The binder covers a strongly basic surface of a CRM domain-containing protein from Betaproteobacteria, where arginines and lysines surround an exposed isoleucine and the glycine-containing loop that follows it. The sequence shown may be one domain of the protein.

Target sequence: MTRVLSPALRRDLKARAHGLEPVAWIGDSGLSDALIAEVERALAAHELIKVRAASLGREARETAMAEICERCAAQPVQRIGKVLVIYRKKPEPKKAGPR

The starting design is a helical minibinder of 73 residues: PSAAARRRARREAEGEELLSDAVGEFEDALERGELRRPSIRRELFRRIRRAAEQASEDFELYEYSLRKQLAAA

The two are predicted to dock like this:
């Protein structure tokens, strides 16, 4: 698998996202440190989240998607209307291998 | 991938942008109360259907979600 989401994984994530409610909102302050911290907490808890960007115009939403994904080490799944769908797989636990 | 597969991917990516735009207009119209008017609501759902089909997305999933938002407004 590449660093970019595979087509199959991306389709699965989009289907899963339909049932989700937004967990974070971009306000008038834009991509503040507080927003980023909130997105970080949500990604750590859920891996797949929606961020509502209703305050931003179309081009700004596109830019915000890229910036959030870079700052949070997340991968873009889908930009739909005023909602940004992003994904960050949680680190896998260390395996306790047999020896 | 084949040349045909690359053309399909480009068409689908365009469809995803159209879908994002149409859903955004739906959300704007919802906030302004304009979706009480059936003609505006029907036109926006037609746009969303066409965009979803071009993007190879399941229109019914989008319709279900958007109608829930409409009912909650």
């Amino acid at each position: 698998m590449t660093r970019v989401l595979s087509p199959a994984l991306r389709r699965d994530l989009k289907a899963r996202a339909h049932g989700l409610e937004p967990v974070a909102w971009i306000g008038d302050s834009g991509l503040s440190d507080a927003l980023i911290a909130e997105v970080e907490r949500a990604l750590a808890a859920h891996e797949l989240i929606k961020v509502r960007a209703a305050s931003l115009g179309r081009e700004a939403r596109e830019t915000a998607m890229a910036e959030i994904c870079e700052r949070c080490a997340a991968q873009p799944v889908q930009r739909i209307g005023k909602v940004l769908v992003i994904y960050r797989k949680k680190p896998e636990p260390k395996k306790a291998g047999p020896r | 991938p084949s040349a045909a597969a690359r053309r399909r991917a480009r068409r689908e990516a365009e469809g995803e942008e159209l879908l994002s735009d149409a859903v955004g207009e739906f959300e704007d119209a919802l906030e302004r109360g304009e979706l009480r008017r059936p003609s505006i609501r029907r036109e926006l759902f037609r746009r969303i259907r066409r965009a979803a089909e071009q993007a190879s997305e399941d229109f019914e999933l989008y319709e279900y979600s958007l109608r829930k938002q409409l009912a909650a407004a």

Its first helix lies along target R79, I80, G81 and K82, while its third helix meets target H18, Q78 and I80. All structures here, and every gain or loss described, are computed rather than measured. Each step mutates the template, meaning the best binder so far. Target residues are labelled as such, and all others belong to the binder.

## Step 1: D28G

D28G ranks far lower than the starting design. D28, in helix 1, forms a salt bridge with target K82, and with glycine there the binder cannot be placed reliably. Losing the charge may be responsible, and glycine also tends to destabilize helices.

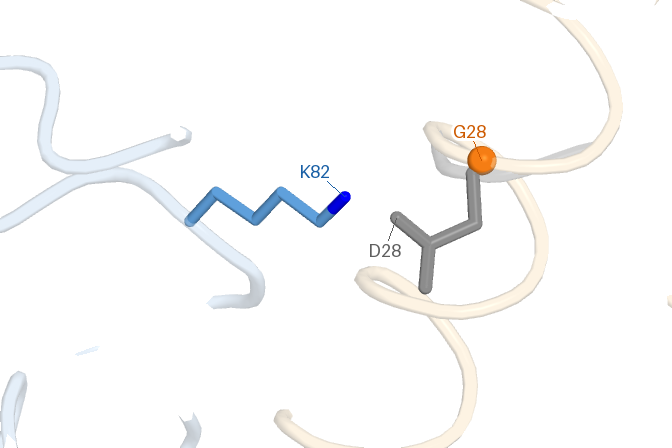
D28G beside target K82, with the old side chain in gray, the new one in orange and target residues in blue. The close-ups each come from a single predicted structure, whose polar contacts are dashed; the text goes by what most predictions agree on, which may be fewer bonds.

## Step 2: L61F

L61F makes a much poorer predicted binder. The helix 3 leucine rests against target H18, whereas the phenylalanine variant yields no trustworthy complex. A rigid aromatic ring may be too bulky for this spot.

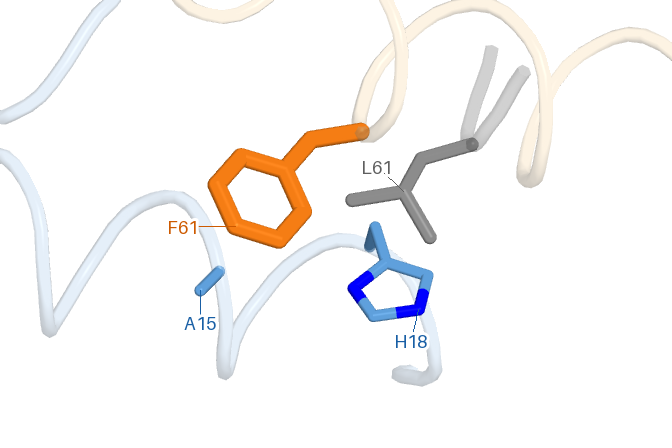
L61F with target A15 and H18.

## Step 3: V23A

V23A is predicted to diminish binding sharply. V23, in helix 1, packs against target I80 and G81, and trimming it leaves the binding mode uncertain. Alanine is probably too short to supply this nonpolar contact.

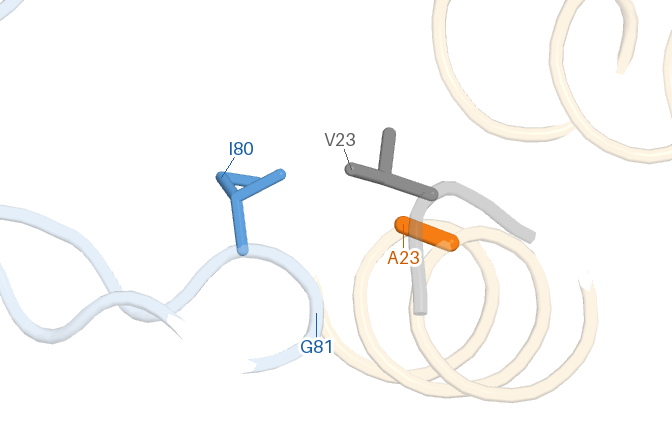
V23A with target I80 and G81.

## Step 4: D28H

With D28H, predicted affinity is far lower, so the starting design remains the template. No dependable pose emerges. Histidine is mostly neutral and, like glycine, is a poor substitute in the salt bridge to target K82, which suggests that the negative charge matters.

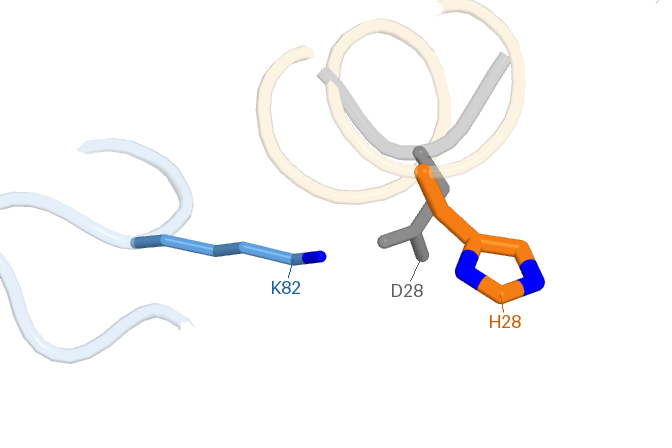
D28H next to target K82.

## Step 5: E16R

E16R ranks higher and becomes the template. The helix 1 glutamate forms salt bridges with target R10 and K14, while arginine finds no lasting partner. Elsewhere, S65 gains a hydrogen bond to target H18, and E57 stops packing against target K14. These contacts do not readily explain why giving up complementary charges helps.

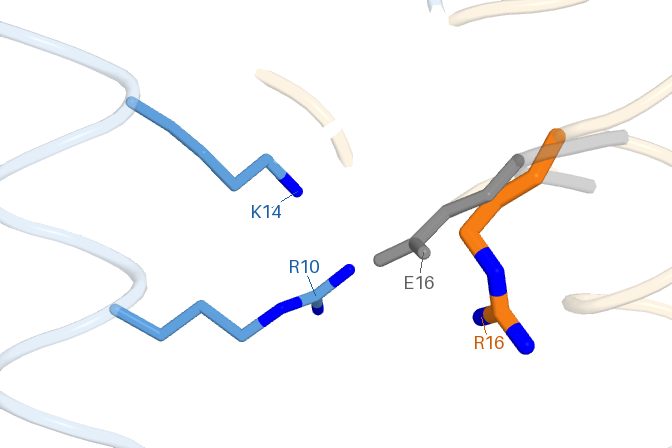
E16R with target R10 and K14.

## Step 6: S20N

S20N ranks worse than the new template and is dropped. Serine, in helix 1, hydrogen-bonds to target R79 and the backbone of target G81, and lies against target I80. Asparagine keeps only a bond to that glycine's backbone, losing the link between the two main chains, and S65 loses its bond to target H18. The thinner network may account for the decline.

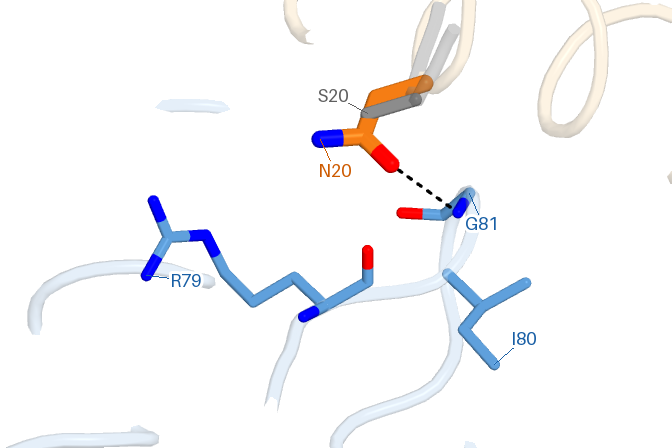
S20N with target R79, I80 and G81.

## Step 7: R16E and Q69R

Together, R16E and Q69R are predicted to boost binding, and both are carried forward. The restored E16 regains its salt bridges with target R10 and K14, E27 pairs with target R52, and E57 again packs against target K14. In helix 3, Q69 has no persistent contact, and R69 sits near the like charge of target R52.

This design differs from the start only by Q69R and outranks a template that already beats the start, so Q69R appears beneficial. Its seemingly repulsive contact does not show why.

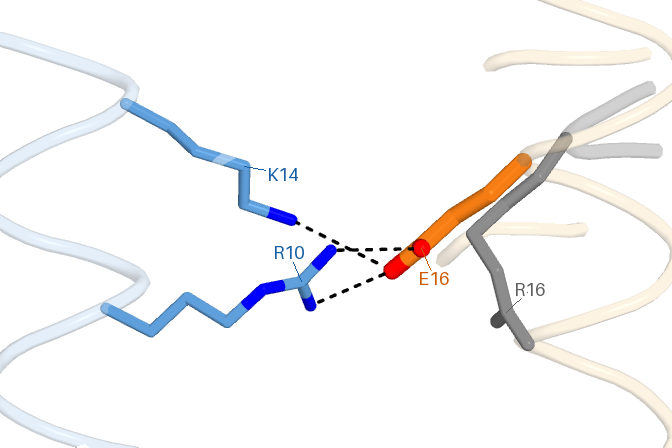
R16E with target R10 and K14.

## Step 8: S20I

Predicted affinity is much lower with S20I. The template's serine hydrogen-bonds to the backbone of target R79 and G81, but the variant has no well-defined position on the target. Isoleucine's branched, nonpolar side chain cannot make hydrogen bonds and may crowd this close approach.

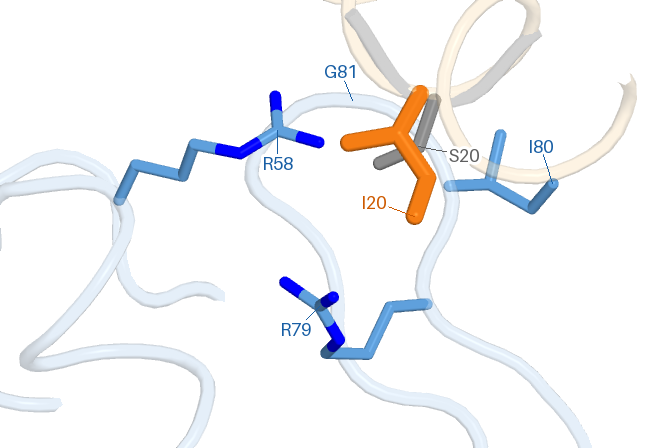
S20I among target R58, R79, I80 and G81.

## Step 9: E27M

E27M ranks far worse. E27, in helix 1, forms a salt bridge with target R52, and both lies against target K82 and hydrogen-bonds to its backbone. Methionine holds none of these contacts. E31 picks up target R52, R69 trades that neighbour for the similarly positive target K50, and V23 loses its packing against target G81. The carboxylate at 27 seems to anchor this part of the helix.

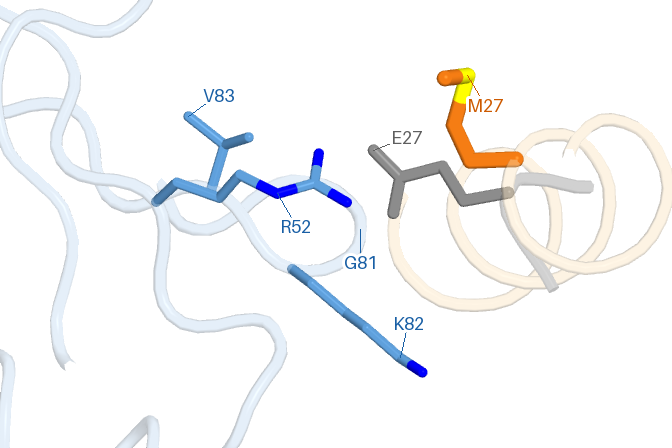
E27M with target R52, G81, K82 and V83.

## Step 10: E16Y and E27W

Combining E16Y and E27W gives a far poorer predicted binder. Bulky aromatics replace the glutamates that pair with target R10, K14 and R52, and no reliable complex results. Step 9 suggests that losing E27 could be enough, but the two effects cannot be separated here.

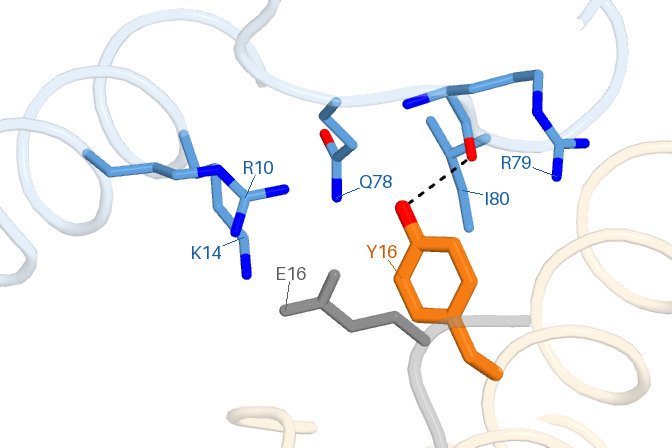
E16Y with target R10, K14, Q78, R79 and I80.

## Step 11: S20N

On the current template, S20N ranks better and is kept. Asparagine gives up serine's hydrogen bonds to target R79 and its contact with target I80, and packs against target R79 instead. It retains the bonding to target G81, including the main-chain link lost in step 6. The template now carries E16 and R69 in place of R16 and Q69, which may seat the helix so that asparagine fits.

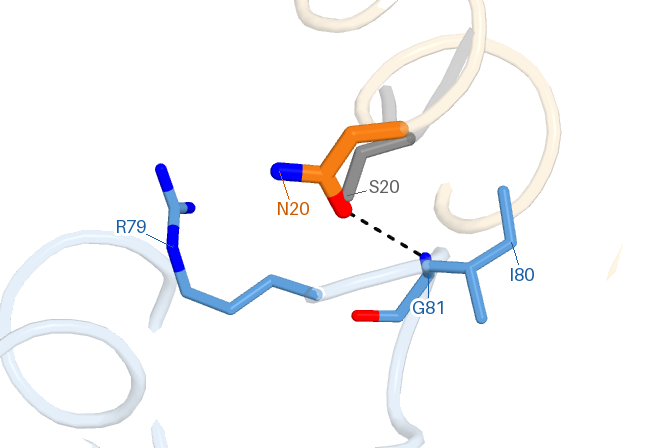
S20N alongside target R79, I80 and G81.

## Step 12: E27R

E27R is predicted to diminish binding greatly. Glutamate engages target R52 and K82, whereas the arginine variant cannot be docked with any certainty. Charge repulsion is plausible, although the result for neutral methionine suggests that removing the carboxylate is already costly.

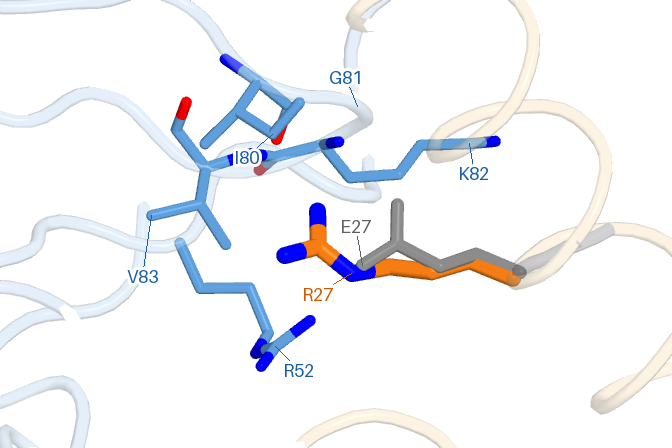
E27R laid onto the earlier design's pose, with target R52, I80, G81, K82 and V83.

## Step 13: D21L

D21L ranks much lower. In helix 1, leucine still touches target R58 but cannot reproduce aspartate's salt bridge, and E17 also loses its bridge to that arginine. Nonpolar contact appears to be a poor exchange for charge pairing here.

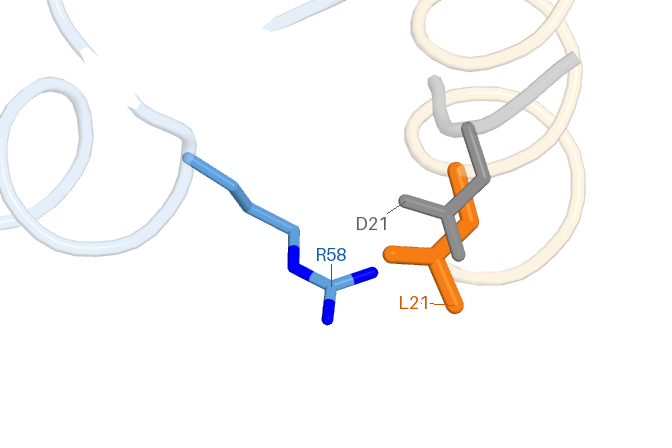
D21L beside target R58.

## Step 14: E16S and L61R

With E16S and L61R, predicted affinity is lower, and neither is kept. Serine only grazes target K14, where glutamate bridges to target R10 and K14. Arginine at 61 packs against target H18, as leucine does. The lost bridges or the added positive charge could be responsible, but neither mutation is isolated, and step 5 shows that losing E16 need not hurt.

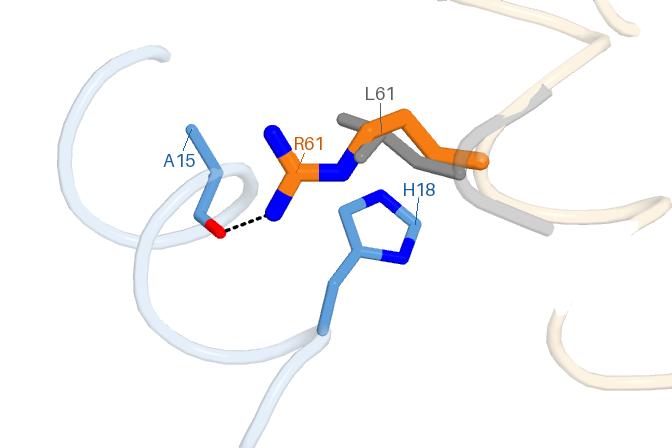
L61R with target A15 and H18.

## Step 15: G24A

G24A gives a better predicted binder and joins the template. The helix 1 glycine only brushes target G81 and K82, while alanine settles against target G81. Its methyl group probably fills a small gap and may also stabilize the helix.

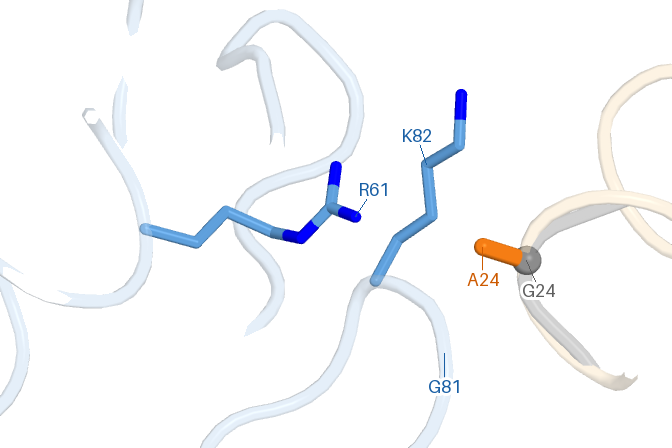
G24A with target R61, G81 and K82.

## Step 16: L61Y

L61Y ranks far lower, leaving the template unchanged. Tyrosine preserves leucine's packing against target H18 and adds a hydrogen bond to target K50, so the contacts do not explain the loss. Taken with L61F, it suggests that aromatic rings suit this position poorly.

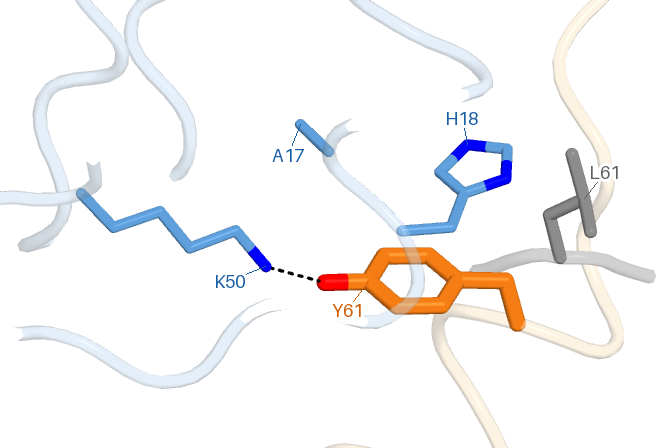
L61Y with target A17, H18 and K50.

## The resulting design

The best design overall comes from step 15 and carries S20N, G24A and Q69R: PSAAARRRARREAEGEELLNDAVAEFEDALERGELRRPSIRRELFRRIRRAAEQASEDFELYEYSLRKRLAAA

It ranks far higher than the start, and its interface is predicted with confidence.

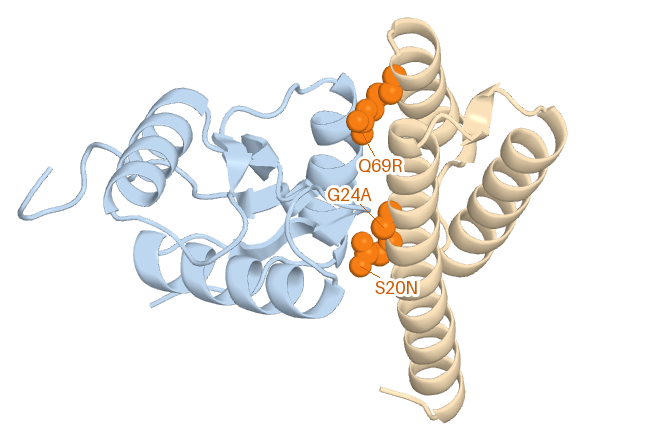
The final complex, with the target in pale blue, the binder in pale orange and the side chains that differ from the start as orange spheres.

## What the target wants

The predictions favor an acidic helix laid across this basic surface. E27 pairs with target R52, D21 with target R58 and D28 with target K82, and every replacement tried at these positions ranks far lower. E17 adds salt bridges to target R58 and R79, and E57 to target K14, though neither is tested. E16 reaches target R10 and K14 but appears less essential.

Around target I80 and G81, the preference is for a close fit: valine at 23, alanine at 24, and a small polar residue at 20 that bonds to the target backbone. The choice between asparagine and serine there depends on the rest of the binder. L19 and Y62, both untested, also cover target I80. In helix 3, the predictions favor leucine at 61 against target H18 and, for unclear reasons, arginine at 69.

They disfavor removing the acids at 21, 27 or 28, shrinking V23, placing a branched nonpolar side chain at 20, and putting an aromatic ring at 61.